# Side-chain swaps in a minibinder for S-adenosylmethionine tRNA ribosyltransferase

The target was a bacterial S-adenosylmethionine tRNA ribosyltransferase, possibly a single domain of it.

Target sequence: MGTLEDMVIAACVLEMARERGPGKTLCPSEVARRLDPEDWEPLMPRVRLAAAKLAAERKVRVTQQGVEVDPLLVSGPFRIGVVAAE

Starting binder: SAGDYDNLSPEEIERRIDALERAADSAELRQLVRELREHLRRFRRRARERRGRTRRARREIRRELRRVISLLRGLVKIMREAAEEARRERRRQ

This is the structural model for those sequences.
Amino acid sequence: MGTLEDMVIAACVLEMARERGPGKTLCPSEVARRLDPEDWEPLMPRVRLAAAKLAAERKVRVTQQGVEVDPLLVSGPFRIGVVAAE
Amino acid sequence: SAGDYDNLSPEEIERRIDALERAADSAELRQLVRELREHLRRFRRRARERRGRTRRARREIRRELRRVISLLRGLVKIMREAAEEARRERRRQ
């Protein structure tokens, strides 16, 4: 359904959220840096979009200052974490 | 076999893409492999157009190659995870 780049980015977001584990979060720049440490900034818009799509699918949680938000509607930095499962 | 992971050549990347193509067992995975191959083709075209130019051009070519390698690594992980999920699902049955 998505491009190769988008699929790779989404997989990385999920992997890193799972590695971080429940109760902990990461920021989009950590994902971008893992994907391309030398030229990560151009990836940031696509990482933020991938996080938003995964949040809409309820596969990750996106928060600002501890409050769940829609990353497409807010400005400023946000955090990504696992969804509290059953 | 040449198991070194550093300094993958375009030829080595193509061989790995061929292996991924053989392993792809869904239309979605086959499409992702085709996209990776197109990224490699674009890289080769751009590298030929800029061959022998400036130090800046050589750095840009290296950066583009790193991007193709990054996509290759990502697709390998996607396919490995898909295979592991299929095995886990069979064991649960």

Every structure and outcome here was computed, and none has been confirmed by experiment.

Round 1. With Arg66 to Lys, Arg67 to His and Ser70 to Phe in the binder's third helix, the complex was predicted to hold less tightly than the starting baseline. Lys66 lost arginine's salt bridge to target Glu38, while His67 gained a hydrogen bond to target Glu5. Phe70 rested against target Val8 and Leu35 but lacked serine's hydrogen bond to the Leu35 backbone. No single swap could be blamed, and none was kept.

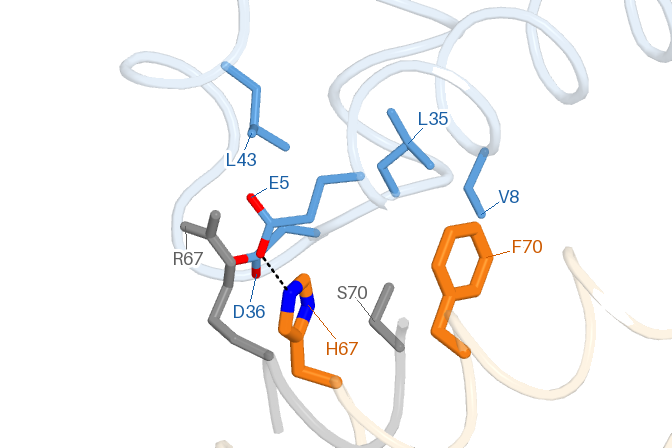
Arg67 to His and Ser70 to Phe near target Glu5, Val8 and Leu35, with old side chains gray, new ones orange and target residues blue. Throughout, dashed lines are the polar contacts of just the one model drawn; only those that persist from model to model count as bonds in the text.

Round 2. Lys77 to Leu was tried in the third helix, and modelled binding rose. Lysine had formed a salt bridge with target Glu15, and leucine lay against that same residue. An exposed salt bridge often gains little over contact with water, so the charge may have been a poor bargain here. Leu77 entered the baseline.

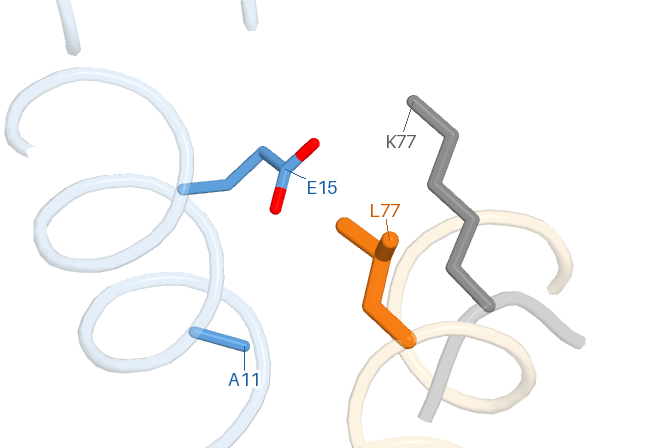
Lys77 to Leu, with target Ala11 and Glu15.

Round 3. Carrying Arg66 to Met, the binder was expected to bind much like the baseline, which stayed unchanged. Arginine now only grazed target Glu38, and methionine found no lasting partner, so there was apparently little to lose.

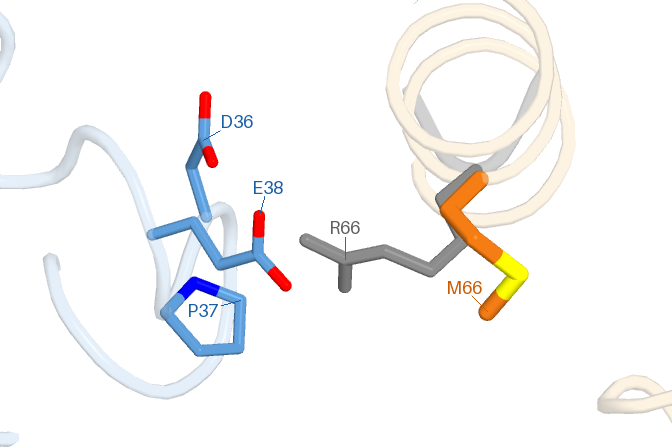
Arg66 to Met, with target Asp36, Pro37 and Glu38.

Round 4. For Glu35 to Ile, in the binder's second helix, the prediction was reduced binding. Glutamate had both touched target Leu4 and hydrogen-bonded to its backbone. Isoleucine kept the touch but could not make the bond, a likely cause of the decline. Binder Leu75 also lost contact with Leu4, and binder Arg67 its salt bridge to target Asp39. Glu35 stayed.

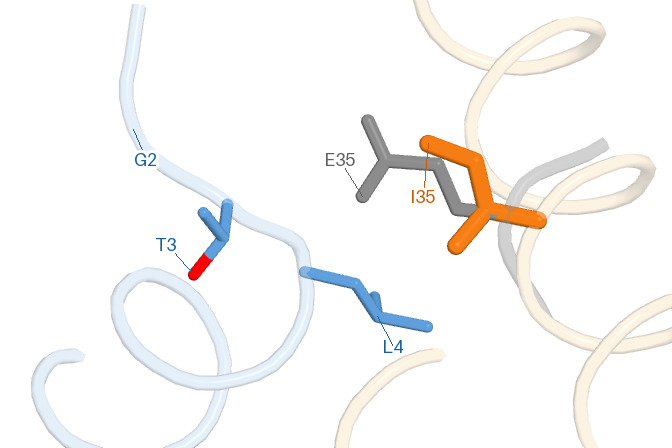
Glu35 to Ile, with target Gly2, Thr3 and Leu4.

Round 5. The Leu36 to Val mutant, also altered in the second helix, had diminished predicted binding and was dropped. Valine still met target Leu4, but binder Leu32 lost contact with that residue, and binder Glu35 lost its hydrogen bond to it. The shorter, branched side chain seemed to disturb the neighbouring fit.

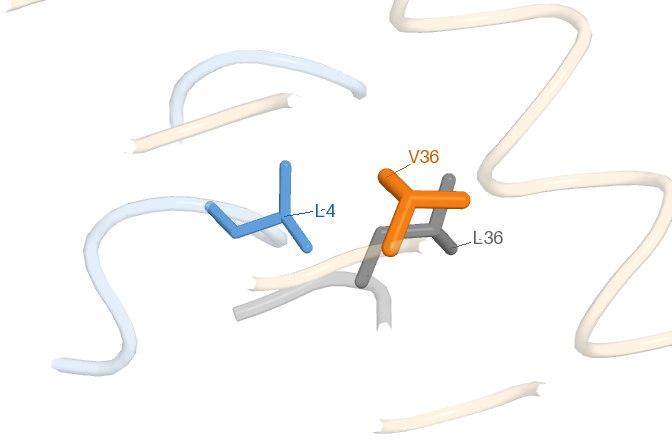
Leu36 to Val, with target Leu4.

Round 6. Leu32 to Tyr, Glu35 to Pro and Arg59 to Gln together gave a complex predicted to be far weaker, with no reliable placement of the binder. In the baseline, Leu32 had lain against target Leu4 and Met7, Glu35 had bonded to the Leu4 backbone, and Arg59 had no regular partner. Proline tends to break helices and tyrosine might have crowded the site, but their effects could not be separated. All were discarded.

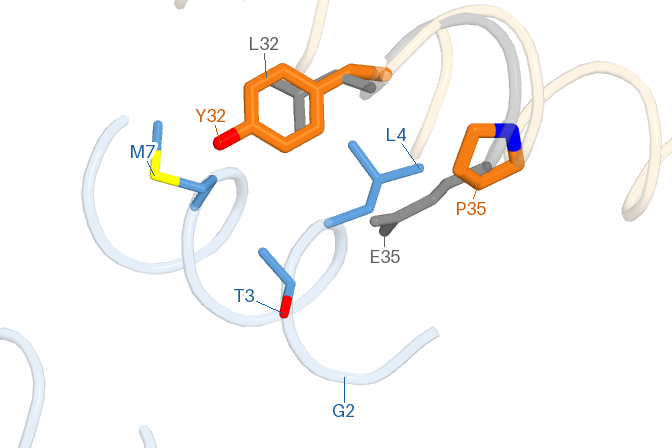
Leu32 to Tyr and Glu35 to Pro, with target Gly2, Thr3, Leu4 and Met7.

Round 7. When Arg16 to His, Arg67 to Lys and Ser70 to Thr were tried together, computed binding rose. Position 16, in the binder's first helix, had no stable target contact before or after. Lys67 kept a salt bridge to target Asp36 but gave up the one to Asp39. Thr70, with its extra methyl group, settled against target Leu35, which serine had only brushed in the baseline. That contact was a plausible but unproven source of the gain, and all three swaps were carried forward.

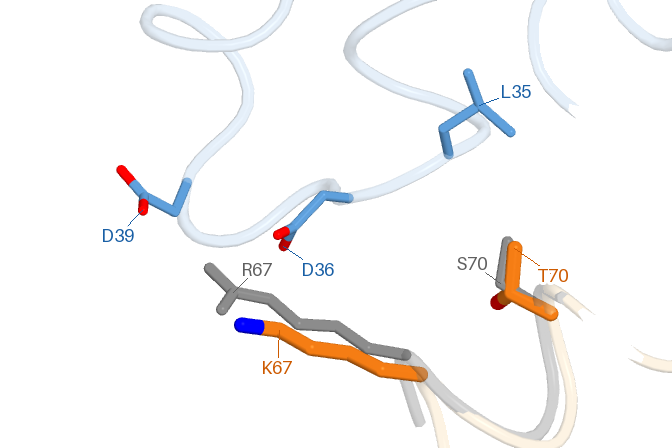
Arg67 to Lys and Ser70 to Thr, with target Leu35, Asp36 and Asp39.

Round 8. With Glu28 to Lys in its second helix, the binder was predicted to bind about as well as the baseline. Lysine leaned on target Met7, which glutamate had scarcely reached, while binder Arg63 lost contact with target Glu38. This peripheral position seemed to tolerate either charge, and Glu28 remained.

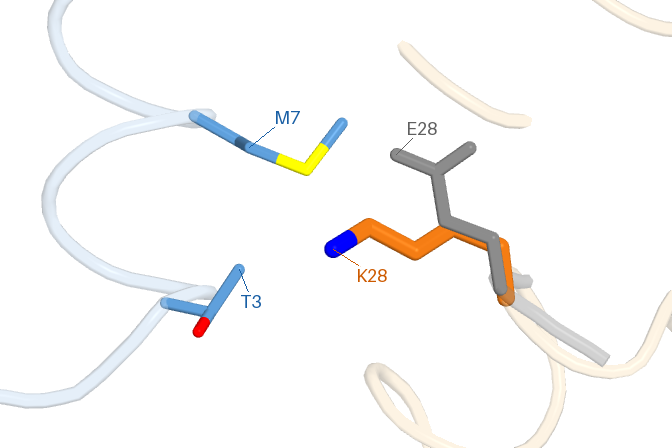
Glu28 to Lys, with target Thr3 and Met7.

Round 9. The computed verdict on Leu71 to Gln, in the third helix, was weaker binding. Leucine had nestled among target Leu4, Glu5 and Val8, whereas glutamine retained only Leu4. A polar amide probably suited this largely nonpolar surface poorly, and Leu71 was retained.

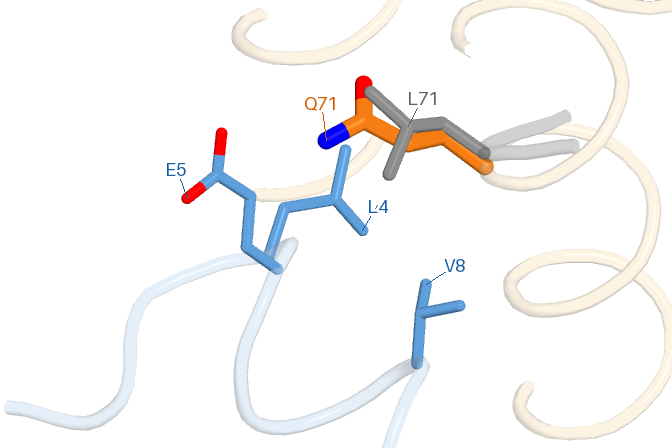
Leu71 to Gln, with target Leu4, Glu5 and Val8.

Round 10. In the Ile78 to Glu mutant, predicted binding was greatly diminished. Isoleucine had reached from the third helix to cover target Met7, Val8 and Ala11. Glutamate touched only Met7, and binder Leu77 lost contact with target Glu15. Pressing a carboxylate against a greasy patch costs it water without supplying a partner, which likely explained the large loss. The swap was rejected.

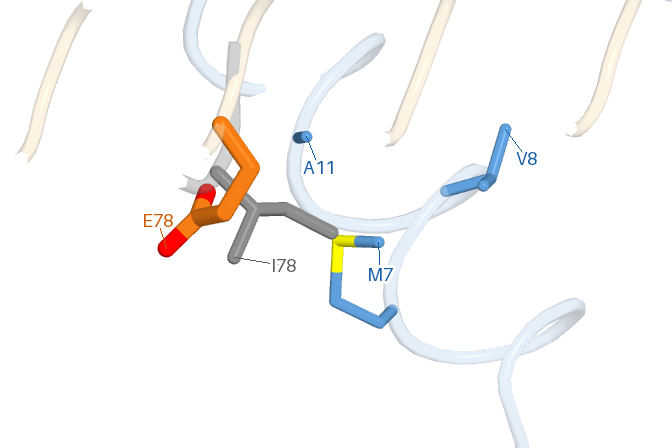
Ile78 to Glu, with target Met7, Val8 and Ala11.

Round 11. The complex with Leu32 to Ile, Leu77 to Val and Ile78 to Glu was modelled as binding far less tightly than the baseline. The binder sat in a different pose, with Ile32 against target Ala11 instead of Leu4 and Met7, and Val77 away from target Glu15, just skimming Arg34. Glu78 met target Met16 and formed a salt bridge with Arg34, but lay near the like-charged Glu19. Since Glu78 alone had been very costly, the other swaps could not be judged. None was kept.

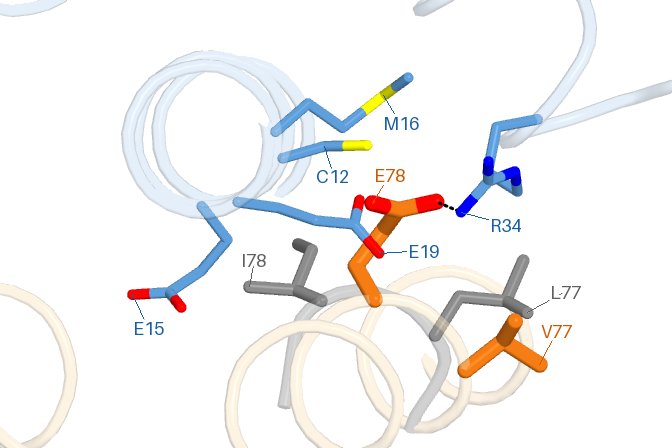
Ile78 to Glu and Leu77 to Val, with the old binder laid onto the new pose and target Cys12, Glu15, Met16, Glu19 and Arg34 drawn.

Round 12. Lys67 to Arg was tried, and modelled binding held steady. Both residues formed a salt bridge with target Asp36, so either positive side chain appeared to serve. This reversal also suggested that lysine had not driven the gain in round 7. Lys67 stayed.

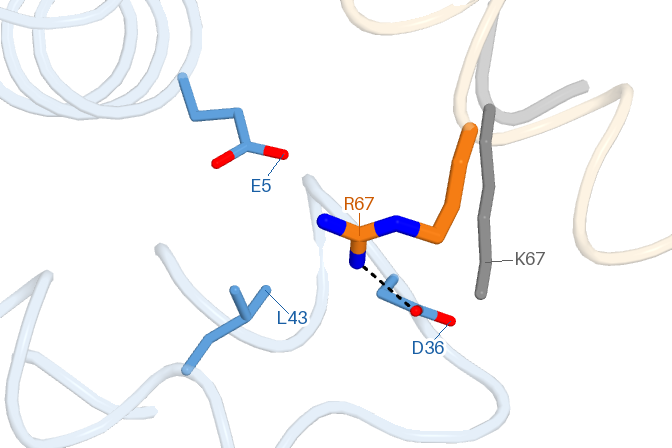
Lys67 to Arg, with target Glu5, Asp36 and Leu43.

Round 13. Bearing Leu77 to His, the binder was expected to bind about as well as the baseline, which kept Leu77. Histidine gave up leucine's contact with target Glu15 and only brushed Ala11. The gain in round 2 may therefore have owed more to removing lysine than to leucine's particular fit.

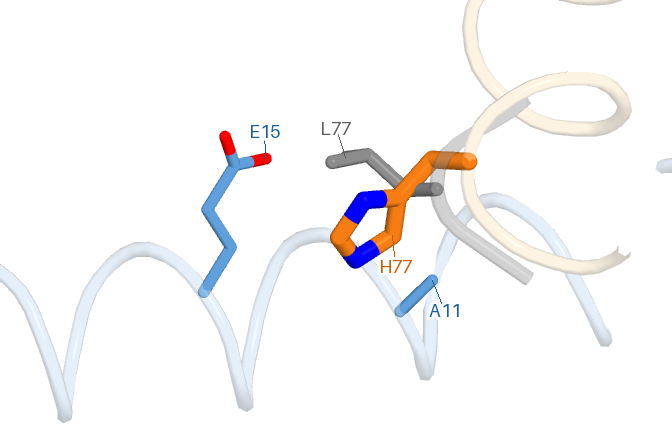
Leu77 to His, with target Ala11 and Glu15.

Round 14. Leu36 to Ile drew a prediction of reduced binding and was set aside. Both side chains touched target Leu4, so the contacts offered no explanation. Isoleucine matches leucine in size but, like valine, branches close to the backbone, suggesting that shape or helix preference mattered here.

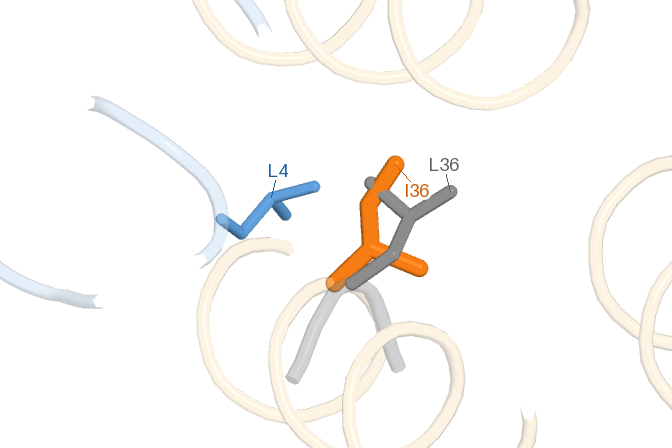
Leu36 to Ile, with target Leu4.

Round 15. The Glu35 to Gln mutant preserved predicted binding. Glutamine kept both the contact with target Leu4 and the hydrogen bond to its backbone, while removing a negative charge near target Glu5. Taken with round 4, this implied that the hydrogen bond mattered more than the charge. The baseline kept Glu35.

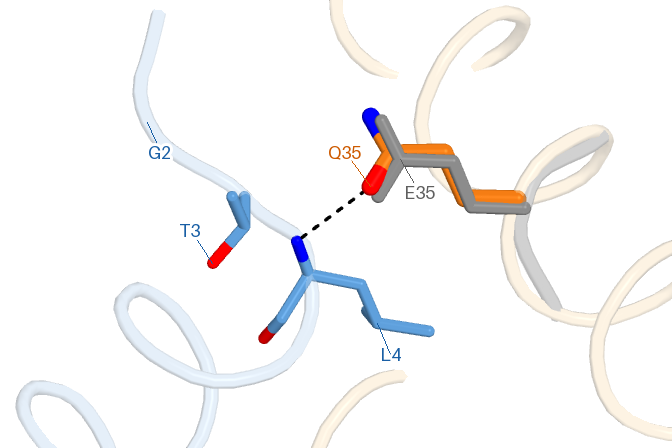
Glu35 to Gln, with target Gly2, Thr3 and Leu4.

Round 16. With Glu81 to Phe in the third helix, the complex was predicted to hold more tightly than the baseline. Glutamate had formed a salt bridge with target Arg18, whereas the ring spread across target Ala11, Leu14, Glu15 and Arg18. Binder Glu84 took over the salt bridge, although binder Arg88 also came near the like-charged Arg18. Covering more nonpolar surface while keeping a partner for Arg18 probably produced the gain, and Phe81 was adopted.

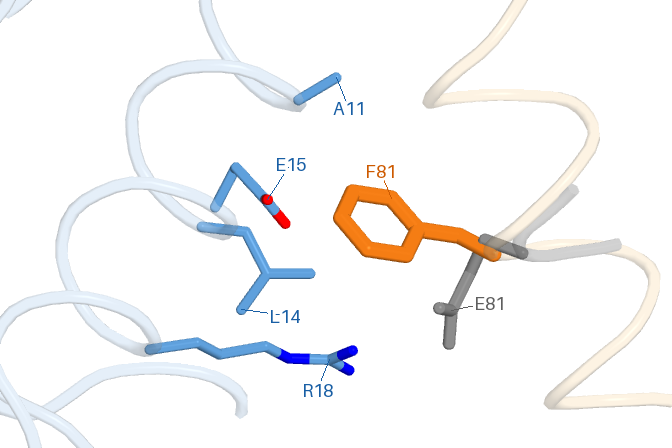
Glu81 to Phe, with target Ala11, Leu14, Glu15 and Arg18.

The best design combined Arg16 to His, Arg67 to Lys, Ser70 to Thr, Lys77 to Leu and Glu81 to Phe. It was predicted to bind far better than the starting binder, through a confidently modelled interface.

Final binder: SAGDYDNLSPEEIERHIDALERAADSAELRQLVRELREHLRRFRRRARERRGRTRRARREIRRELRKVITLLRGLVLIMRFAAEEARRERRRQ

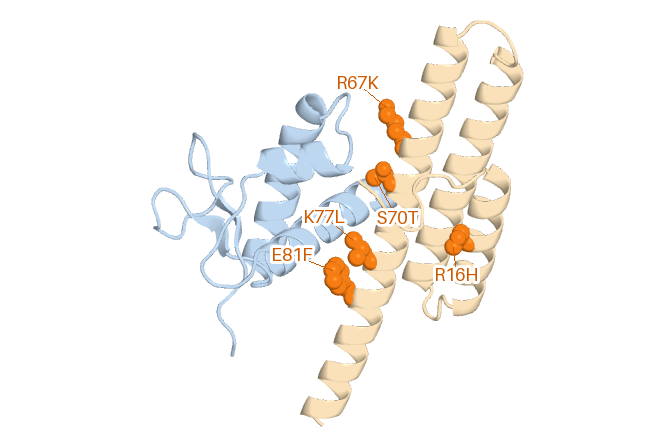
The whole final complex, with the target pale blue, the binder pale orange and side chains that differ from the start shown as orange spheres.

Overall, the predictions favored nonpolar cover for the target's helical face from Leu4 to Arg18. Binder Leu32, Leu36 and Leu71 gathered around target Leu4, Ile78 covered target Met7 and Val8, and Phe81 extended the interface to target Leu14 and Arg18. Binder position 35 called for a hydrogen bond to the Leu4 backbone, from glutamate or glutamine. Position 77 did better with leucine or histidine than with lysine, and threonine at 70 appeared to suit target Leu35, though it was never tested alone. The edges were more forgiving, accepting either lysine or arginine at 67 and a change of charge at 28 or 66.

The predictions argued against glutamate at 78 most clearly, and also against glutamine at 71, valine or isoleucine at 36, and isoleucine at 35. Proline at 35 and tyrosine at 32 remained suspect, having been tried only together.